# Tuning a minibinder against a Pseudochrobactrum tail assembly chaperone

The target is a tail assembly chaperone from Pseudochrobactrum, or possibly one domain of it. Its binding site is mostly helical, with adjoining loops, and mixes charged, polar and hydrophobic side chains.

Target sequence: MAISNIVKYESSFDYELLHPVNGTGLKIWFTLVSSASDSVKSVIRRQIDANYERQRKGKSLKASDGEVQIIDRIAACFQSWNWNGQEFRDGQGVPEFTRANILDVLSVDWIFDQVNKQVNDIENFTGS

Starting binder, 63 residues: SPPMTSDQQAIAIFFLNILYTMLREMRKNGEGSGETEKILEQMISALEELLFEDDDDDDDDDQ

Co-folded model of the target and the binder:
Amino acid sequence: MAISNIVKYESSFDYELLHPVNGTGLKIWFTLVSSASDSVKSVIRRQIDANYERQRKGKSLKASDGEVQIIDRIAACFQSWNWNGQEFRDGQGVPEFTRANILDVLSVDWIFDQVNKQVNDIENFTGS
Amino acid sequence: SPPMTSDQQAIAIFFLNILYTMLREMRKNGEGSGETEKILEQMISALEELLFEDDDDDDDDDQ
Repeated sequence: MAISNIVKYESSFDYELLHPVNGTGLKIWFTLVSSASDSVKSVIRRQIDANYERQRKGKSLKASDGEVQIIDRIAACFQSWNWNGQEFRDGQGVPEFTRANILDVLSVDWIFDQVNKQVNDIENFTGS
Repeated sequence: SPPMTSDQQAIAIFFLNILYTMLREMRKNGEGSGETEKILEQMISALEELLFEDDDDDDDDDQ
């Protein structure tokens, strides 16, 4: 086994969403890849190019563009999810796996914080 | 300068995430510390400049 392959950024892992206060599992599972995976790097590259365009024109980052960009990076880490029949918003049914629904789920700060931590934690991507 | 390895890119991406997260927290709190916010933005810009420095130009699909 080659040493250079100890960390596999392309592997996916499953994460159970935890209650934000007591830490109990909510039976909602996200399948995630690293924020350093190739597909997420493509998003980062596009964002960096857009940031350069704004700086070249002398424009500041408006409307909290940084927050939109980090949410977009984290959204790109989602591969699938399983809500075990649970609803995200009352009366809307089980959320389908779509980009719009991923962004809506990530708009909830405590969910964003858990996912953000997981996709940037190198321990989730070791093969050993 | 030599291009970043995949591991170096990953470290840079994780560090960028920390910087963006710090900015997000400061803006959520409404803190008036413009100096700290500027420093974080400068660090982000410098690190992003290095991340794909030797890449081909990303051509937009538009005209």

All structures and binding outcomes here are a model's predictions, not measurements. Each variant is built on the best design so far, called the baseline, and compared with it. Swaps are always in the binder, and target residues are identified as such.

## 1. Arg24 to Val, Glu48 to Asp

Arg24, on the binder's first helix, rests against target Phe112 and forms salt bridges with target Glu67, Asp109 and Asp113. Glu48, on the second helix, touches target Ile48, Asn51 and Arg73.

Predicted binding is far weaker, and the variant cannot be placed reliably. Valine probably fails to serve the acidic patch, though the shorter aspartate may share the blame.

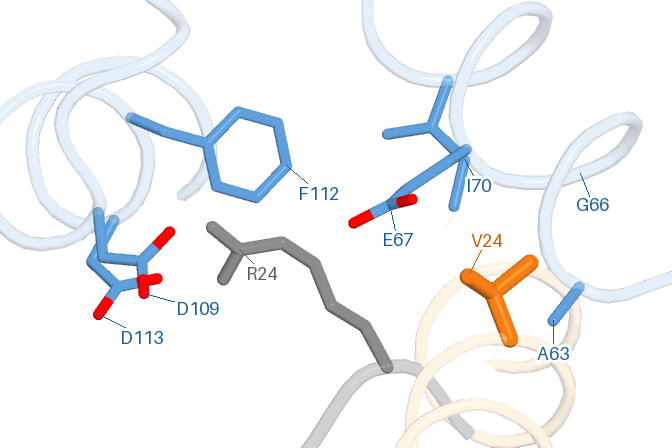
Arg24 to Val near target Glu67, Asp109, Phe112 and Asp113, with the old side chain gray, the new one orange and target residues blue. These views use one predicted model apiece and draw its polar contacts as dashes; the text follows the consensus of the predictions, so the two can differ.

## 2. Arg24 to Ala, Asp58 to Glu

Arg24, facing that acidic patch, becomes alanine. Asp58, in the third helix, has no lasting target contact and becomes glutamate.

The variant greatly underperforms in silico, and its position on the target is uncertain. Losing arginine is the likelier cause, since the other swap is conservative, but neither is tested alone.

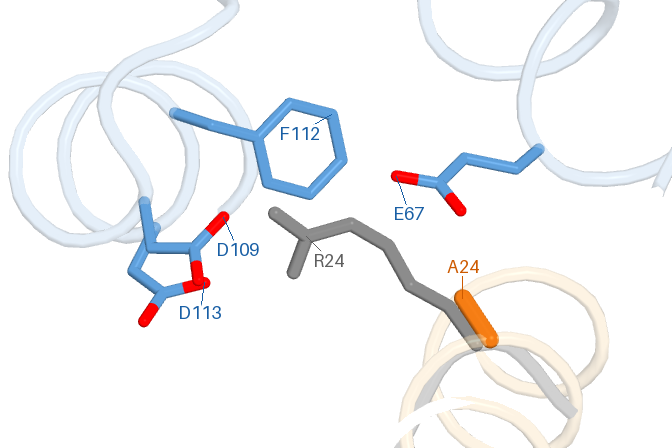
Arg24 to Ala, overlaid on the baseline pose, near target Glu67, Asp109, Phe112 and Asp113.

## 3. Leu16 to Ala, Arg24 to Met

Leu16, on the first helix, only grazes target Arg73. It is shortened, while the salt-bridging Arg24 gives way to a long, neutral side chain.

This is a much poorer predicted binder, with no dependable binding geometry. Every variant lacking Arg24 has fared badly, suggesting that its charge matters, although each carries a second swap.

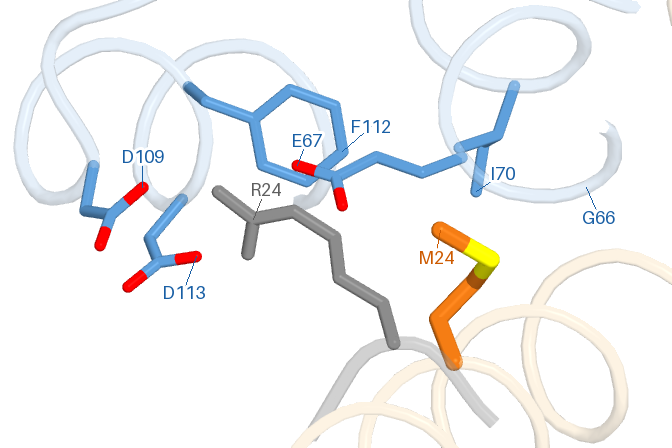
Arg24 to Met, overlaid on the baseline pose, near target Glu67, Asp109 and Asp113.

## 4. Leu23 to Met

Leu23 sits on the first helix and makes no consistent contact with the target.

The swap is predicted to stabilize the complex, and Met23 joins the baseline. It nestles against target Leu61, Lys62, Ala63 and Gly66, where a loop runs into a helix. The longer, flexible chain probably reaches a surface that branched leucine misses. Elsewhere, binder Asn17 trades a hydrogen bond to target Asn116 for one to target Ser35.

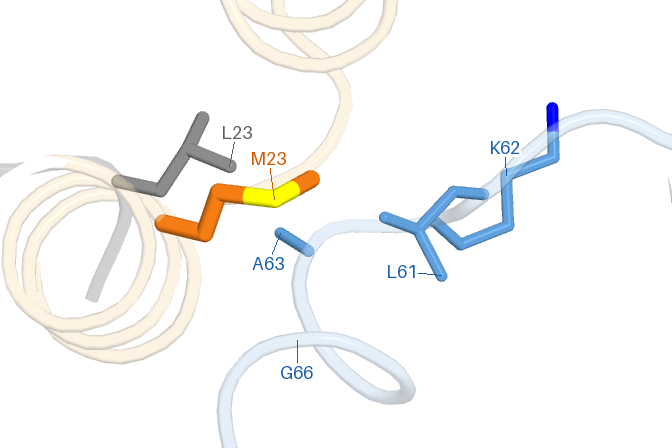
Leu23 to Met beside target Leu61, Lys62, Ala63 and Gly66.

## 5. Leu16 to Met

The same swap now falls on Leu16, which brushes target Arg73.

The result is a predicted loss. Met16 only skims target Ile44 and Arg73, while binder Ile13 and Phe52 each lose some packing. Another hydrophobic chain seems to offer little beside a charged arginine.

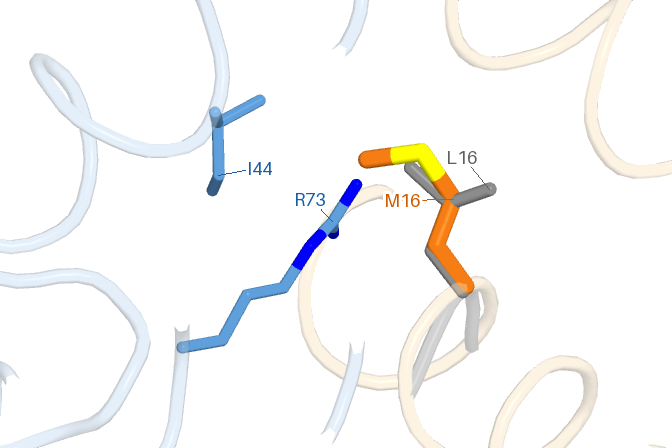
Leu16 to Met near target Ile44 and Arg73.

## 6. Leu16 to Glu

Leu16, still in marginal contact with target Arg73, becomes acidic.

Predicted binding is stronger, and Glu16 is carried forward. It forms a salt bridge with target Arg73, which also gains a hydrogen bond to binder Asn17. Unlike methionine, glutamate complements the arginine's charge, the likely source of the benefit.

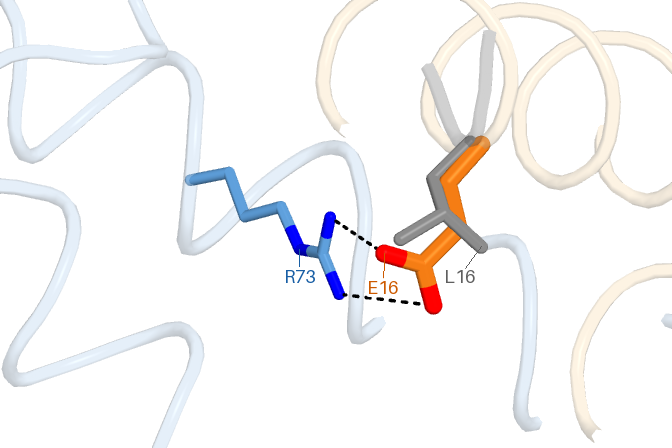
Leu16 to Glu beside target Arg73.

## 7. Glu41 to Ser

On the second helix, Glu41 lies against target Ser60 and Leu61 and hydrogen bonds to the latter's backbone.

Predicted binding is essentially unchanged, so Glu41 stays. Serine keeps the backbone bond but gives up the packing. Binder Tyr20 and Ile44 now lean on target Leu61, which may compensate.

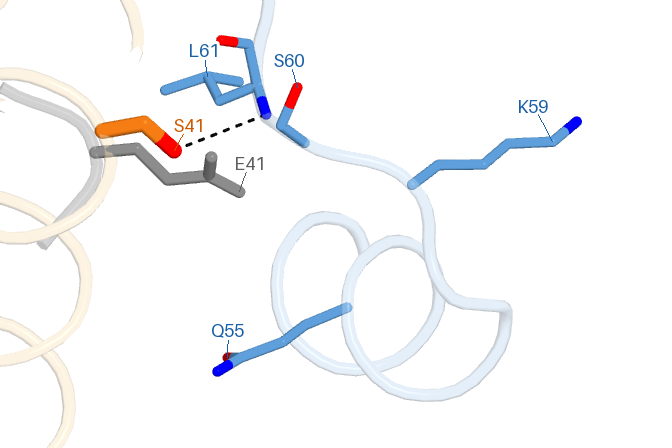
Glu41 to Ser near target Gln55, Lys59, Ser60 and Leu61.

## 8. Arg27 to His, Ile44 to Ala

Arg27, on the first helix, runs along target Ala63 and Ser64 and forms a salt bridge with target Glu67. Binder Ile44, on the second, lightly touches target Leu61.

The pair underperforms in silico. His27 offers target Glu67 a hydrogen bond in place of the salt bridge, and Ala44 has no stable contact. Either lost charge or lost bulk could be responsible.

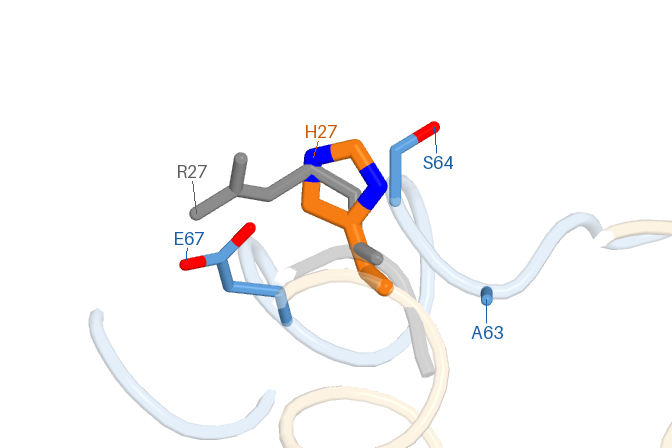
Arg27 to His beside target Ala63, Ser64 and Glu67.

## 9. Asn17 to Gly

Midway along the first helix, Asn17 hydrogen bonds to target Ser35, Arg73 and Asn120 and rests on target Ile70.

The predicted loss is large. Glycine retains only a faint touch on target Ile70, and binder Met23 loses part of its packing. The missing hydrogen bonds are a likely cause, and glycine may also loosen the helix.

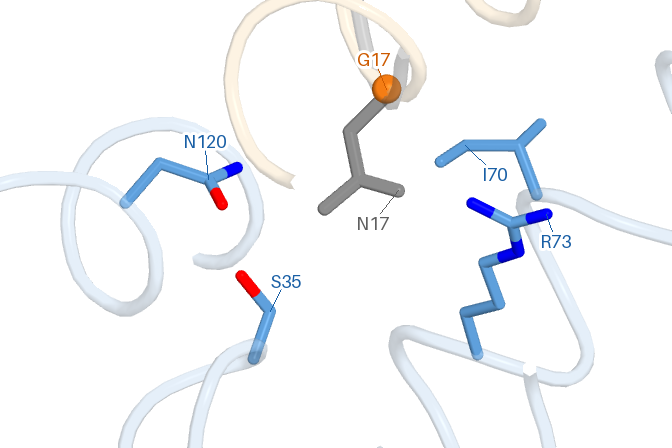
Asn17 to Gly among target Ser35, Ile70, Arg73 and Asn120.

## 10. Asn17 to Leu

Leucine puts a nonpolar side chain of similar size among Asn17's hydrogen-bonding partners.

The swap is predicted to destabilize the complex severely, and no trustworthy pose emerges. Because leucine has bulk and favors helices, this result and the glycine one together point to asparagine's polar amide as the important feature.

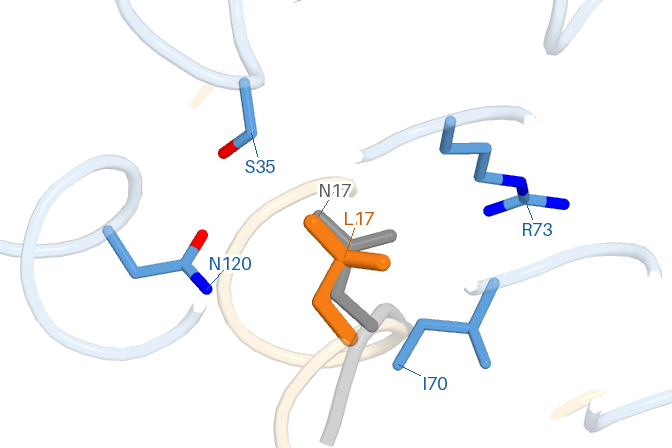
Asn17 to Leu among target Ser35, Ile70, Arg73 and Asn120.

## 11. Glu48 to Tyr

In this baseline, binder Glu48 sits against target Ile48 and hydrogen bonds to target Asn51.

Tyrosine makes a far poorer predicted binder. The model cannot settle on a placement, so no new contacts explain why. The ring may be too bulky, or the negative charge may matter near target Arg73.

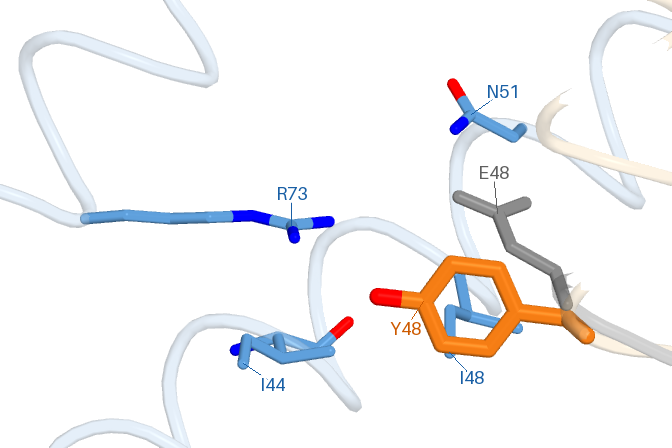
Glu48 to Tyr, overlaid on the baseline pose, near target Ile48, Asn51 and Arg73.

## 12. Met23 to Phe

Met23 covers target Leu61, Lys62, Ala63 and Gly66, and here becomes aromatic.

Predicted binding is weaker. Phe23 meets the same residues, but binder Arg24 loses its packing with target Ile70, as does binder Glu37 with target Lys62. The rigid ring may disturb its neighbors where methionine adapts.

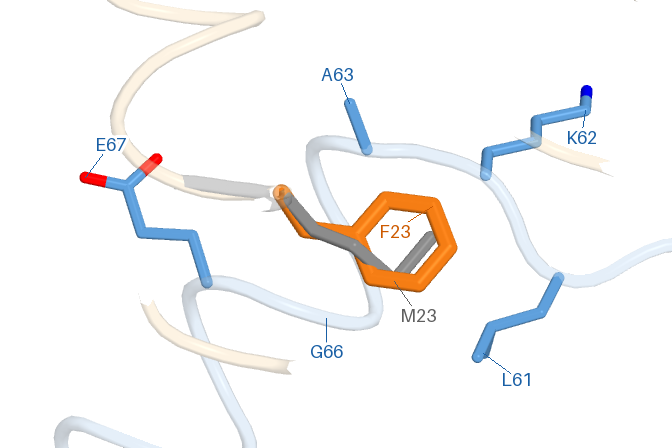
Met23 to Phe beside target Leu61, Lys62, Ala63 and Gly66.

## 13. Tyr20 to Glu, Asp54 to His

Tyr20, on the first helix, lies across target Gly66, Gln69, Ile70 and Arg73, and hydrogen bonds to target Asn51 and Gln69. Asp54, in the third helix, has no regular target partner.

The variant underperforms by a wide margin in silico, and its pose is unresolved. Burying a carboxylate where the ring sat is plausibly costly, though His54 cannot be ruled out.

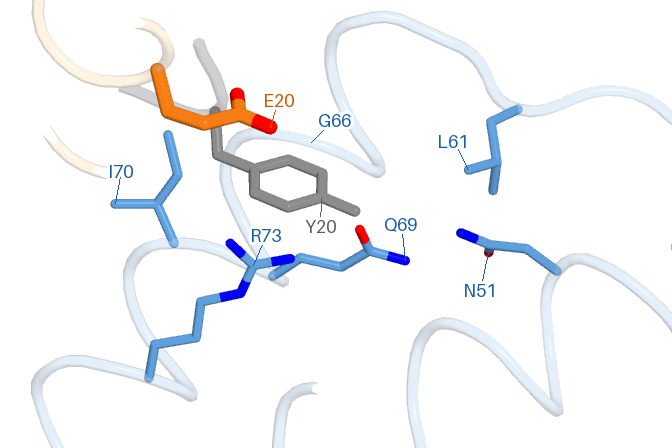
Tyr20 to Glu near target Asn51, Gly66, Gln69, Ile70 and Arg73.

## 14. Tyr20 to Lys

Tyr20, with those same contacts, now changes alone, to a positively charged residue.

The variant is about level with the baseline in silico and is not kept. Lys20 covers the same surface and hydrogen bonds to target Gln69, despite the like charge of target Arg73 nearby. Its hydrocarbon stem apparently substitutes for the ring.

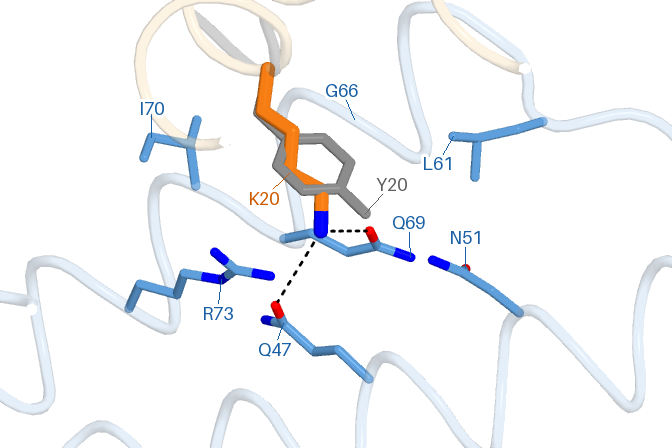
Tyr20 to Lys near target Gly66, Gln69, Ile70 and Arg73.

## 15. Ala10 to Tyr

Early in the first helix, the small Ala10 tucks against target Tyr9.

Predicted binding is much weaker. Tyr10 reaches target Ala36 as well as Tyr9, but farther along the helix, binder Met23 and Arg24 lose some packing, even as Arg24 regains its salt bridge to target Glu67. The contacts hardly explain so large a drop; perhaps the ring wedges the helix out of position.

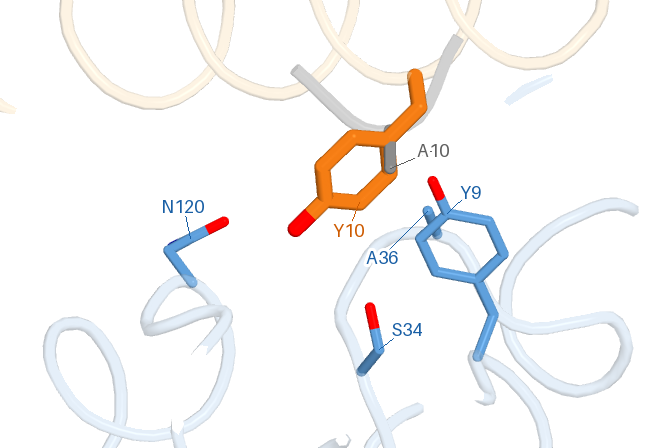
Ala10 to Tyr near target Tyr9, Ser34, Ala36 and Asn120.

## 16. Tyr20 to Leu, Ser45 to Phe

Tyr20 supplies both packing and hydrogen bonds around target Gln69, whereas Ser45, on the second helix, scarcely reaches target Gln55.

This variant outperforms the baseline in silico, and both swaps are kept. Leu20 preserves tyrosine's packing without its hydrogen bonds. Phe45 spreads over target Asn51, Gln55 and Leu61, and binder Glu37, Ile44 and Glu48 gain packing too. A better-seated second helix is a plausible explanation, but neither swap can be credited alone.

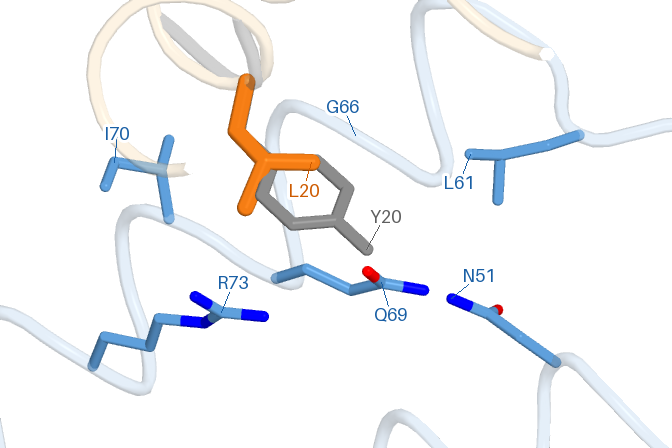
Tyr20 to Leu near target Gly66, Gln69, Ile70 and Arg73.

## 17. Glu41 to Arg

This swap reverses the charge of Glu41, which contacts target Ser60 and Leu61, including the latter's backbone.

Arginine gives a poorer predicted binder. Its contacts match glutamate's and so do not account for the difference. Repulsion from Lys59 and Lys62 in that target loop is one possibility, consistent with neutral serine being tolerated.

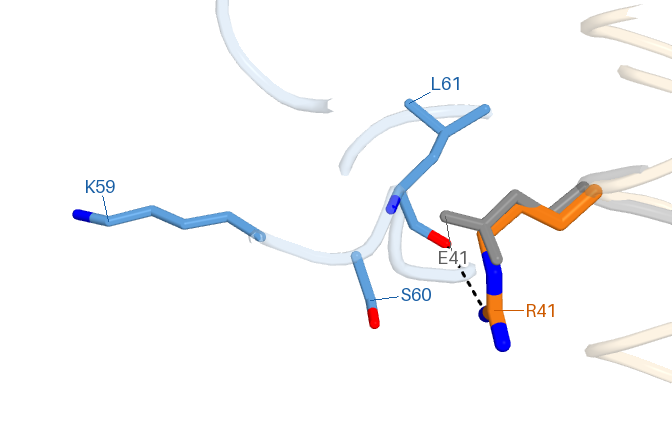
Glu41 to Arg beside target Lys59, Ser60 and Leu61.

## 18. Arg27 to Gln, Glu48 to Ile

Arg27 pairs with target Glu67, while binder Glu48 touches target Ile48 and hydrogen bonds to target Asn51.

Together the swaps bring a large predicted loss. Gln27 stays against target Ala63 and Ser64 but lets go of Glu67. The new isoleucine contacts target Ile48, Asn51 and Tyr52, without the hydrogen bond. Added packing seemingly cannot replace the polar interactions, though each swap's share is unknown.

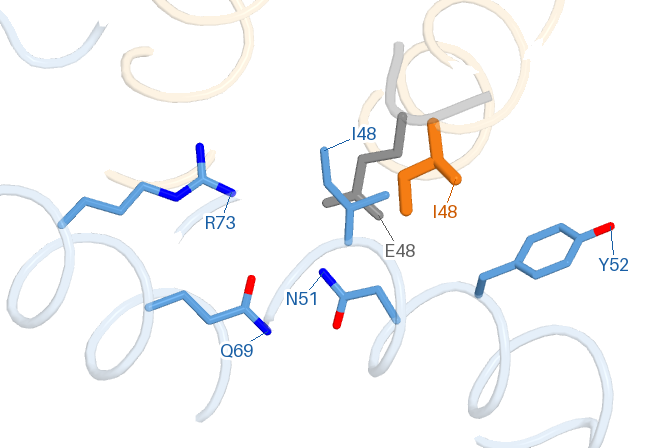
Glu48 to Ile near target Ile48, Asn51 and Tyr52.

## 19. Gly32 to Asn

Gly32 lies in the loop between the first two helices, with no persistent target contact.

Predicted binding holds about steady, and the baseline keeps glycine. Asn32 does not engage the target either, which probably explains the neutral result.

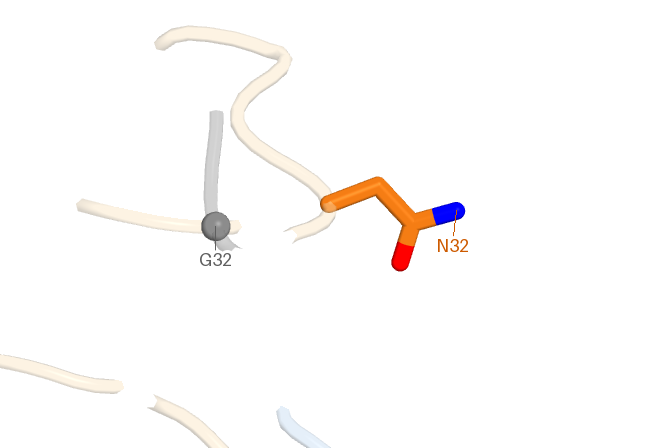
Gly32 to Asn, with no target residue close enough to be drawn.

## The final design and what the target wants

The best design is variant 16, a far better predicted binder than the start. It carries Leu16 to Glu, Tyr20 to Leu, Leu23 to Met and Ser45 to Phe.

Final sequence: SPPMTSDQQAIAIFFENILLTMMREMRKNGEGSGETEKILEQMIFALEELLFEDDDDDDDDDQ

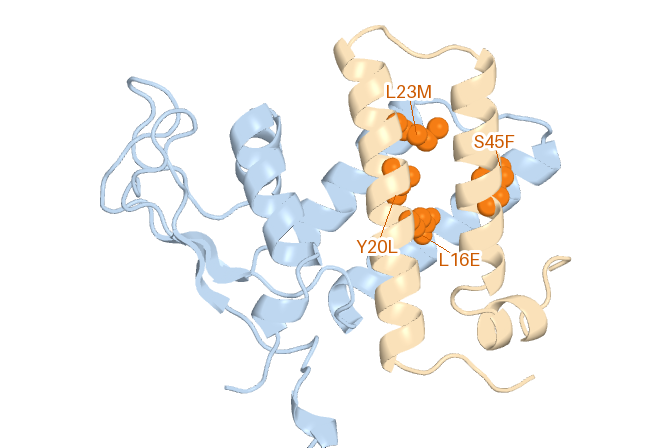
The final complex, with the target pale blue, the binder pale orange and side chains that differ from the start as orange spheres.

The predictions favor a first helix that matches the target's polar groups. Asn17 supplies an amide for target Ser35, Arg73 and Asn120, and Glu16 supplies an acid for target Arg73. Arginine appears preferred at binder position 24, facing target Asp109 and Asp113, and at 27, facing target Glu67, although that evidence comes from paired swaps.

For packing, the predictions favor a small alanine at binder position 10, a flexible methionine at 23 and a side chain with ample hydrocarbon surface at 20. Leu20 does best in combination with Phe45, which lies against target Asn51, Gln55 and Leu61. Also on the second helix, glutamate is favored at 48, while either glutamate or serine at 41 can bond to the target's backbone.

The predictions argue against stripping the polar groups from binder positions 17 and 48, neutralizing 24 or 27, putting bulky rings at 10 or 23, and placing methionine at 16, arginine at 41 or, less certainly, an acid at 20. Reaching more of the target seems to help only where size and chemistry also fit.